The target was the N-terminal domain-containing protein from Candidatus Falkowbacteria.

Target sequence: MTISVKSNWTGSKNTSELVRKQIAERWGEDEAKRYNPFENCLTFKQWLKNGCVVRKDEKAIRSFIVIEKKDKKTGAVIEKRLKTIYLFYEKQVESRA

Starting minibinder sequence: NDGFTVFSLYATLPLDDDDDDDDYVEVDVYFYVDKKTGKVDWIHVEEDFYADDDGDYSVEVEINAKKNDDGSFTVEATIRVYKQ

All structures and binding outcomes described here were computed predictions, not measurements.

In the first trial, where the binder's Asp2 was changed to Phe and Tyr82 to Val, predicted affinity climbed, and the variant became the parent. Asp2, in a loop, had made no steady contact, whereas Phe2 lay against the target's Val53, Ser95 and Arg96. Position 82, in the fifth strand, made no steady contact in either form. The added aromatic surface was the likelier cause, although the substitutions were not tested separately.

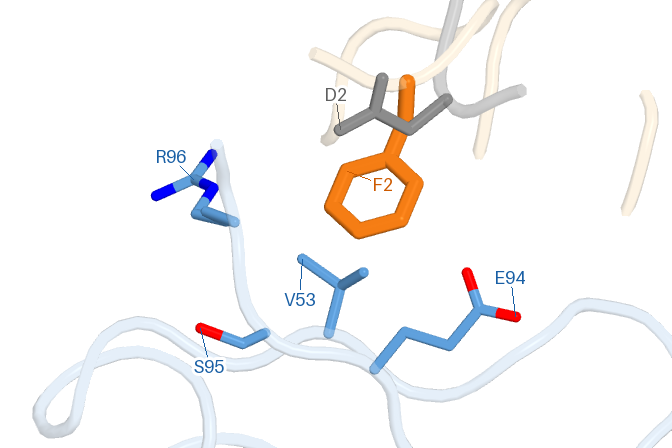
Asp2 to Phe beside the target's Val53, Ser95 and Arg96, with the old side chain gray, the new one orange and target residues blue. Dashes in these pictures mark polar contacts in a single prediction; the text follows the consensus of the predictions, so the two can differ.

If Thr12 to Val, Tyr30 to Asp and Tyr50 to Asp were made together, binding would probably be severely compromised. No reliable complex was modelled. Thr12 had lacked a steady contact, but Tyr30, in the second strand, had rested on the target's Phe44 and Lys45, and Tyr50, in the third, on Arg81. Short carboxylates may have been poor replacements for these rings, even near positive charges.

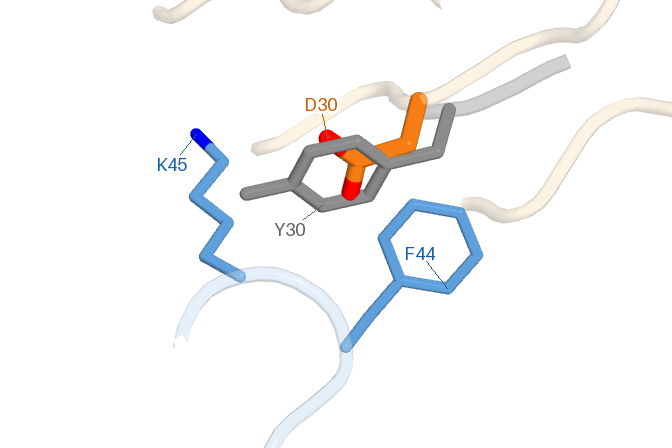
Tyr30 to Asp, with the target's Phe44 and Lys45.

For the binder carrying Val6 to Ala, Tyr32 to Val and Glu46 to Ser, predicted association was strongly disfavored relative to the parent. Its placement on the target was uncertain. Previously, Val6 in the first strand had touched the target's helical Phe44 and Leu48, and Glu46 in the third had touched Tyr86. Tyr32, in the second, had contacted Phe44, Val54 and Lys56 and hydrogen-bonded to the Val54 backbone. Shortening all three presumably removed too much packing.

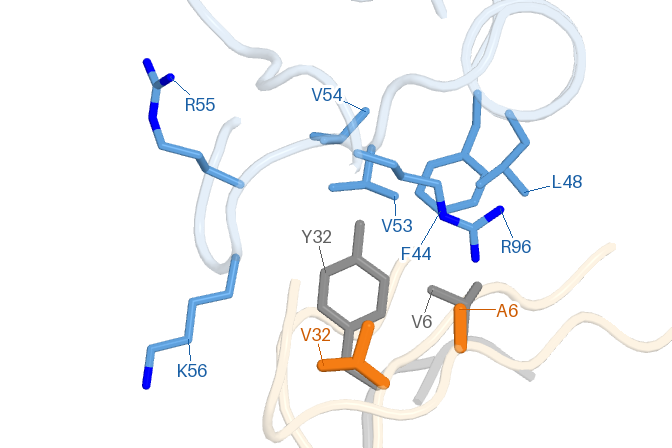
Tyr32 to Val and Val6 to Ala, overlaid on the parent's pose, near the target's Phe44, Leu48, Val54 and Lys56.

The combination of Phe4 to Leu, Tyr30 to Phe and Ala51 to Val greatly hindered predicted binding. Leu4, in the first strand, lost the phenylalanine's contact with the target's Val53, and the binder's Phe2 no longer reached Arg96. Phe30 kept the tyrosine's contacts with Phe44 and Lys45, while position 51 remained unengaged. The visible losses thus lay near the binder's N-terminus, though they could not be assigned to one substitution.

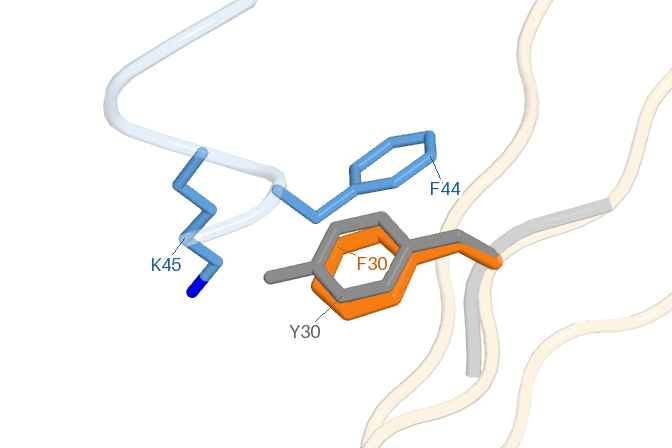
Tyr30 to Phe, with the target's Phe44 and Lys45.

Once the binder acquired Tyr50 to Arg, the complex was expected to be more stable, and this variant became the parent. Like the tyrosine, Arg50 lay against the target's Arg81, now bringing two positive charges together, while the binder's Tyr30 lost contact with Lys45. Arginines can stack through their flat guanidinium groups, but the contacts did not clearly explain the gain.

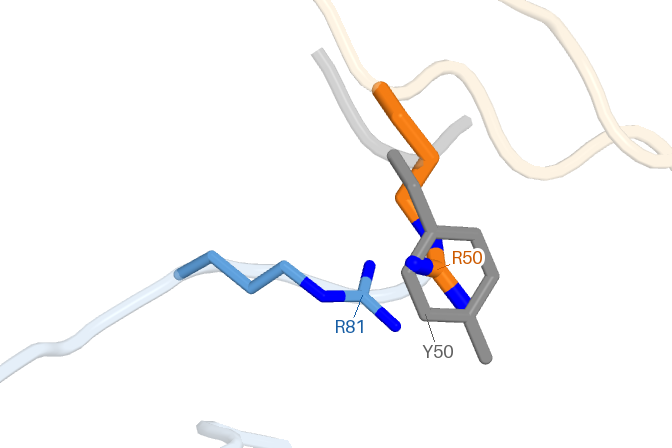
Tyr50 to Arg, with the target's Arg81.

Where Phe4 was changed to Ile and Tyr32 to Leu, predicted affinity was roughly preserved, and the parent was retained. Ile4 did not reach the target's Val53. Leu32 kept only the contact with Lys56, giving up Phe44, Val54 and the backbone hydrogen bond, while the binder's Trp42 gained a contact with Glu58. This tolerance was not well explained by the contacts, but it showed that neither aromatic residue was indispensable.

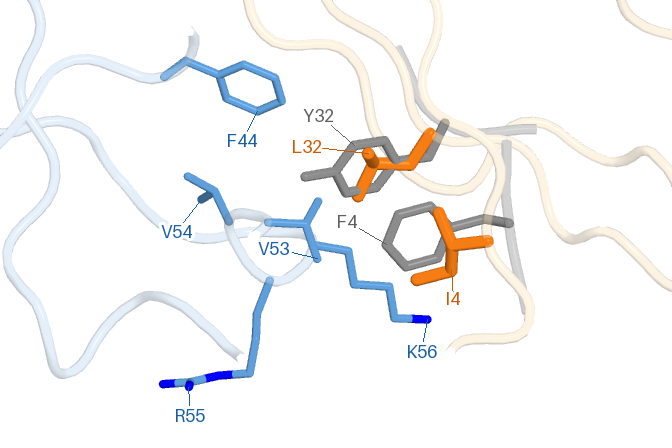
Tyr32 to Leu and Phe4 to Ile, with the target's Phe44, Val53, Val54 and Lys56.

With Phe2 to Tyr and Glu46 to Leu, binding would probably be much poorer. The variant could not be confidently positioned on the target. The first substitution added a hydroxyl to the ring that had met the target's Val53, Ser95 and Arg96, and the second put a branched hydrocarbon in place of the acidic chain beside Tyr86. Either could have been responsible.

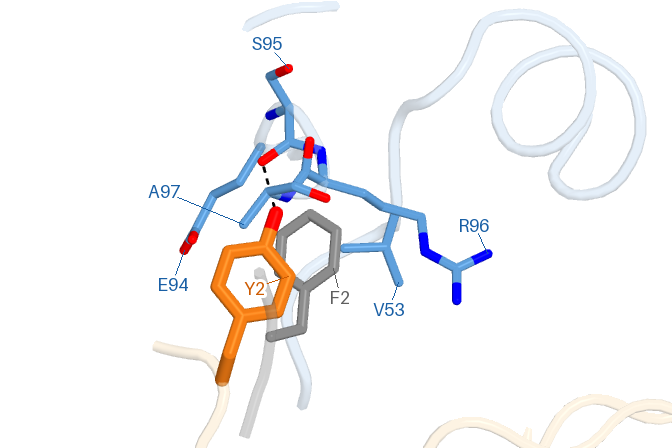
Phe2 to Tyr, with the target's Val53, Ser95 and Arg96.

For the binder carrying Tyr10 to Phe, Thr12 to Val and Tyr30 to Phe, modelled association fell far below that of the parent. Of the two previously unengaged first-strand positions, only Phe10 grazed the target, at Lys45. Phe30 added Lys45 and Leu48 to its Phe44 contact, and the binder's Asp28 and Asp41 formed salt bridges with Lys45 and Lys56, respectively. However, Val6 left the target's Leu48, and Glu47 lost a backbone hydrogen bond to Tyr86. The additional contacts therefore did not guarantee a better prediction.

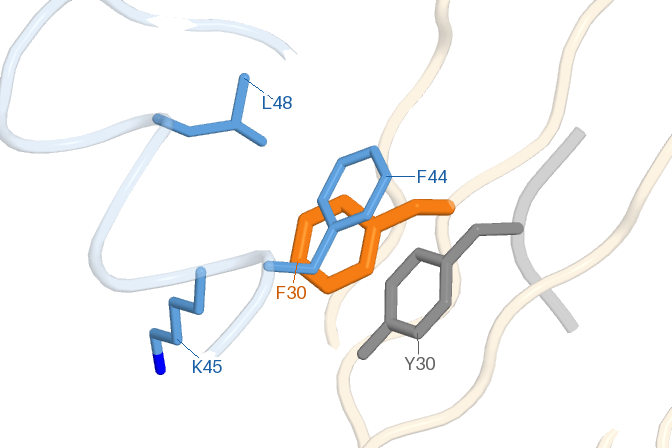
Tyr30 to Phe, with the target's Phe44, Lys45 and Leu48.

Together, Tyr32 to Lys, His44 to Phe and Glu46 to Thr sharply hindered predicted binding. No dependable arrangement of the two proteins emerged. The binder's His44, in the third strand, had sat against the target's Phe44, Tyr86 and Phe88, and its replacement lacked the polar ring nitrogens. Thr46 offered less reach toward Tyr86, and Lys32 put a positive charge where tyrosine had met the target's Lys56. Any of these might have contributed.

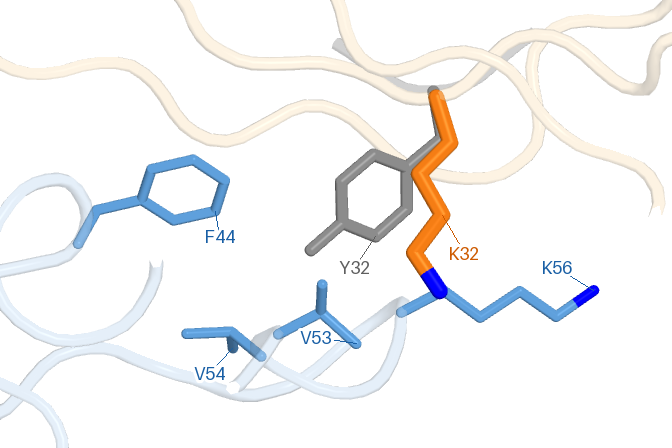
Tyr32 to Lys, overlaid on the parent's pose, with the target's Phe44, Val54 and Lys56.

Assuming the binder acquired Phe2 to Asp, Trp42 to Tyr and Arg50 to Tyr, the complex was expected to be far less stable. Its structure was not predicted with confidence. Two substitutions reversed earlier changes, removing the ring at the target's Val53 and the arginine at Arg81. The other shrank the third-strand indole that had spanned Phe44, Val54, Lys56, Asp57 and Phe88. Given the reversions, the loss could not be attributed to Tyr42 alone.

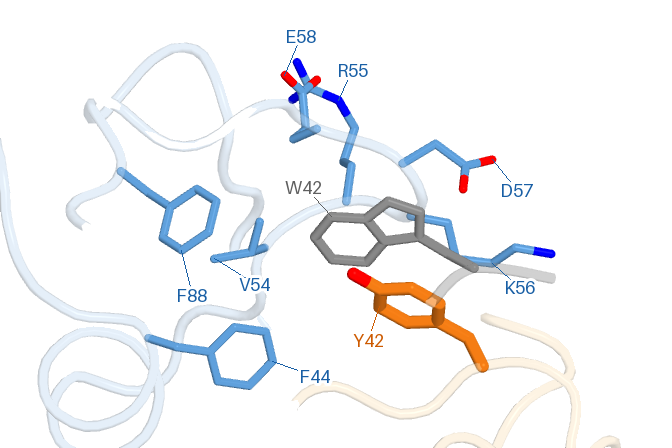
Trp42 to Tyr, with the target's Phe44, Val54, Lys56, Asp57 and Phe88.

Where Phe2 to Leu, His44 to Trp and Asp56 to Glu were introduced, predicted affinity dropped steeply. Leu2 made no steady contact, nor did either residue at loop position 56. Trp44 kept the histidine's partners and added the target's Ala60, but the binder shifted. Its Asp28 paired with Lys45 and its Tyr30 reached Leu48, whereas Phe4 left Val53 and Val6 left Phe44 and Leu48. The bulkier ring may have pried the first strand away.

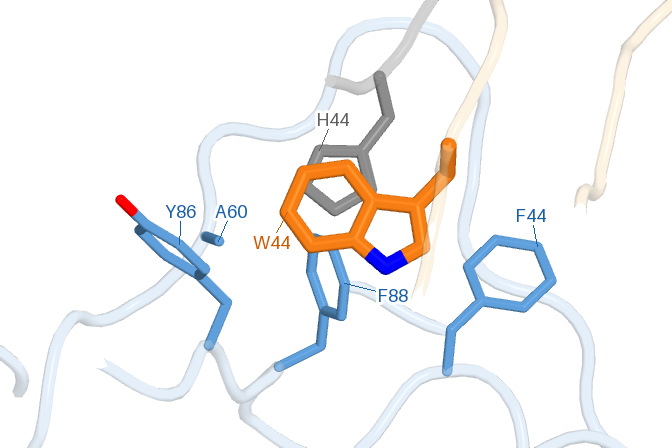
His44 to Trp, with the target's Phe44, Ala60, Tyr86 and Phe88.

If Phe2 to Trp, Tyr32 to Phe and His44 to Tyr were combined, binding would probably be heavily impaired. Trp2 hydrogen-bonded to the backbone of the target's Ser95 but left Val53. Phe32, lacking the hydroxyl, lost its hydrogen bond and touched only Phe44 and Val53, and Tyr44 lost Tyr86. The binder's Trp42 exchanged Asp57 and Phe88 for Arg55, and Val6 left Phe44. Aromatic residues appeared not to be freely interchangeable here.

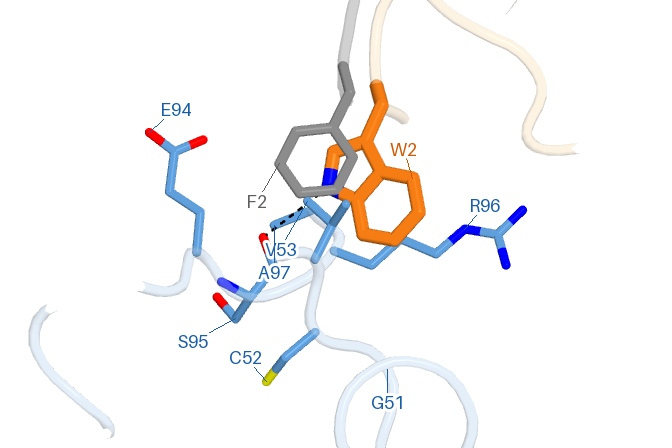
Phe2 to Trp, with the target's Val53, Ser95 and Arg96.

For the binder carrying Gly3 to Pro, Asp28 to Glu and Tyr30 to Phe, predicted association was favored, and this became the parent. In the second strand, Glu28 formed a salt bridge with the target's Lys45, plausibly helped by its extra methylene, and Phe30 contacted Lys45 as well as Phe44. Pro3 made no steady contact but may have stiffened its loop. The binder shifted, bringing Phe4 and Asp41 against the target's Lys56, while Phe2 left Arg96, Phe4 left Val53 and Val6 left Leu48. Since Phe30 had also appeared in two much poorer variants, its value remained uncertain.

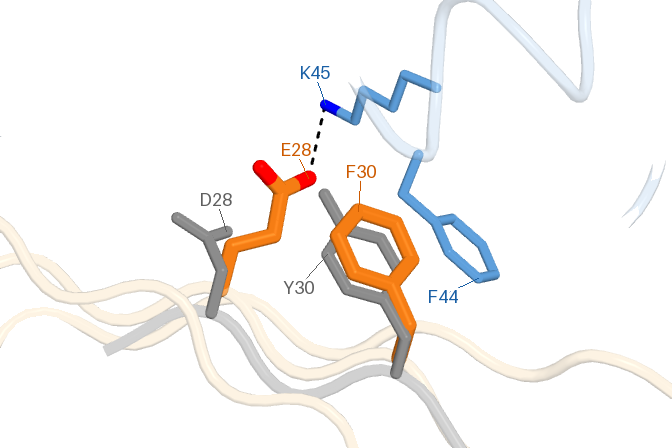
Tyr30 to Phe and Asp28 to Glu, with the target's Phe44 and Lys45.

For this binder, Asp16 to Pro was predicted to be essentially neutral, and it was not carried forward. Neither residue made steady contact from this loop, so losing a charge and restricting the backbone there apparently mattered little.

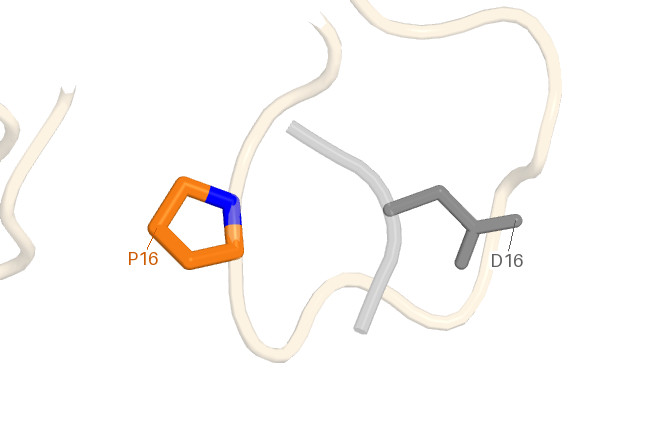
Asp16 to Pro, with the parent overlaid on the new pose and no target residue close enough to draw.

When the binder acquired Asp21 to Pro, Asp54 to Pro and Asp56 to Ala, the modelled complex was more stable, and all three were kept. These loop positions had no steady target contact before or after, but the binder's Glu47 regained its backbone hydrogen bond to the target's Tyr86. The effect was presumably indirect, perhaps through stiffer loops or less crowding of negative charge.

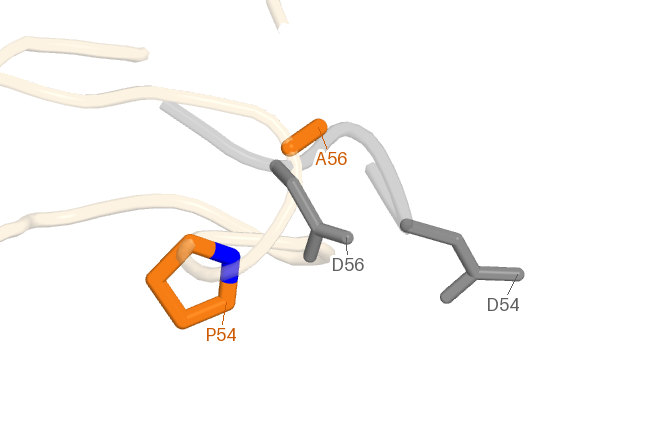
Asp54 to Pro and Asp56 to Ala, with the parent overlaid on the new pose and no target residue close enough to draw.

Where Trp42 was changed to Ile, predicted affinity declined. The indole had bridged the target's Phe44, Val54, Lys56, Asp57 and Phe88, whereas isoleucine held none of them. The binder shifted, its Tyr32 lost packing against Val54 and Lys56, and its Lys39 approached the like-charged Lys56. New contacts from Val6 to the target's Leu48 and from Ile43 to Phe44 did not compensate, suggesting that this site needed a broad ring.

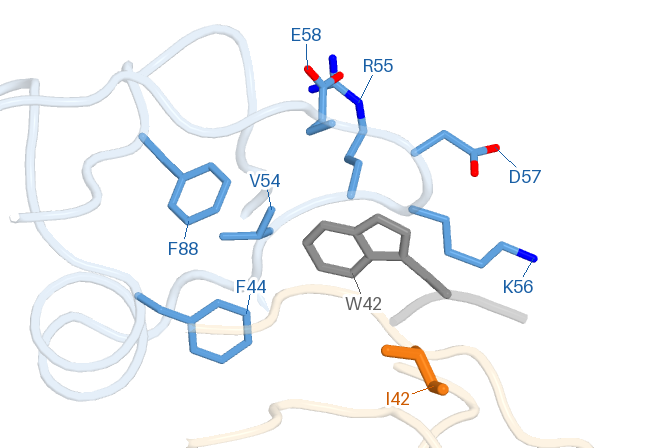
Trp42 to Ile, with the target's Phe44, Val54, Lys56, Asp57 and Phe88.

If Asp48 were replaced by Met, binding would probably be weakened. Methionine kept the third strand's contact with the target's Lys83 but could not form the aspartate's salt bridge to Arg81. The binder also shifted, separating its His44 from the target's Phe44. A negative charge seemed better suited to this basic patch than hydrophobic bulk.

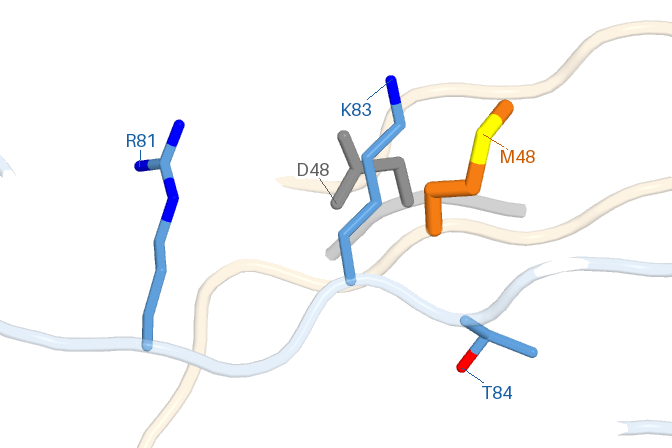
Asp48 to Met, with the target's Arg81 and Lys83.

The best design came from the fifteenth trial and carried Phe2, Pro3, Pro21, Glu28, Phe30, Arg50, Pro54, Ala56 and Val82. It was predicted, with a confidently modelled interface, to bind far better than the starting design.

Final sequence: NFPFTVFSLYATLPLDDDDDPDDYVEVEVFFYVDKKTGKVDWIHVEEDFRADDPGAYSVEVEINAKKNDDGSFTVEATIRVVKQ

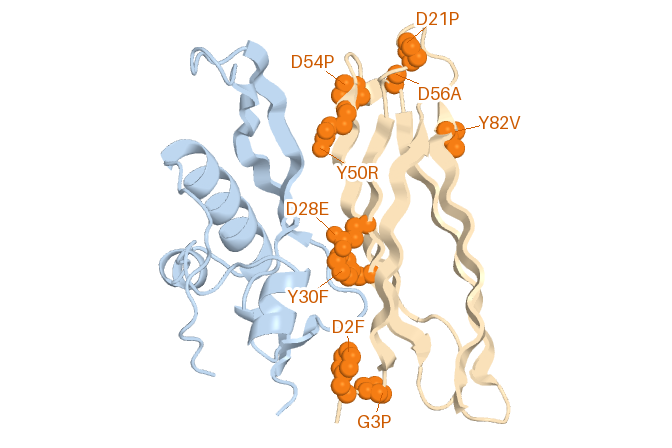
The final complex, with the target pale blue, the binder pale orange and side chains differing from the start as orange spheres.

Overall, the predictions favored a binder whose strands surrounded the target's Phe44 with Val6, Phe30, Tyr32, Trp42 and His44. Single substitutions supported the large indole at 42, the acid at 48 facing the target's Arg81, and arginine over tyrosine at 50. Evidence from combined substitutions favored phenylalanine at 2 against the target's Val53, glutamate at 28 opposite Lys45, and prolines or alanine replacing some loop aspartates. Binder positions 4 and 32, both beside the target's Lys56, had jointly tolerated isoleucine and leucine.

The predictions argued against a smaller aliphatic residue at 42 or a hydrophobic one at 48. Larger rings at the binder's position 44 and replacements of Glu46, both beside the target's Tyr86, also appeared best avoided, as did replacements of Phe2, although these were tested only alongside other substitutions.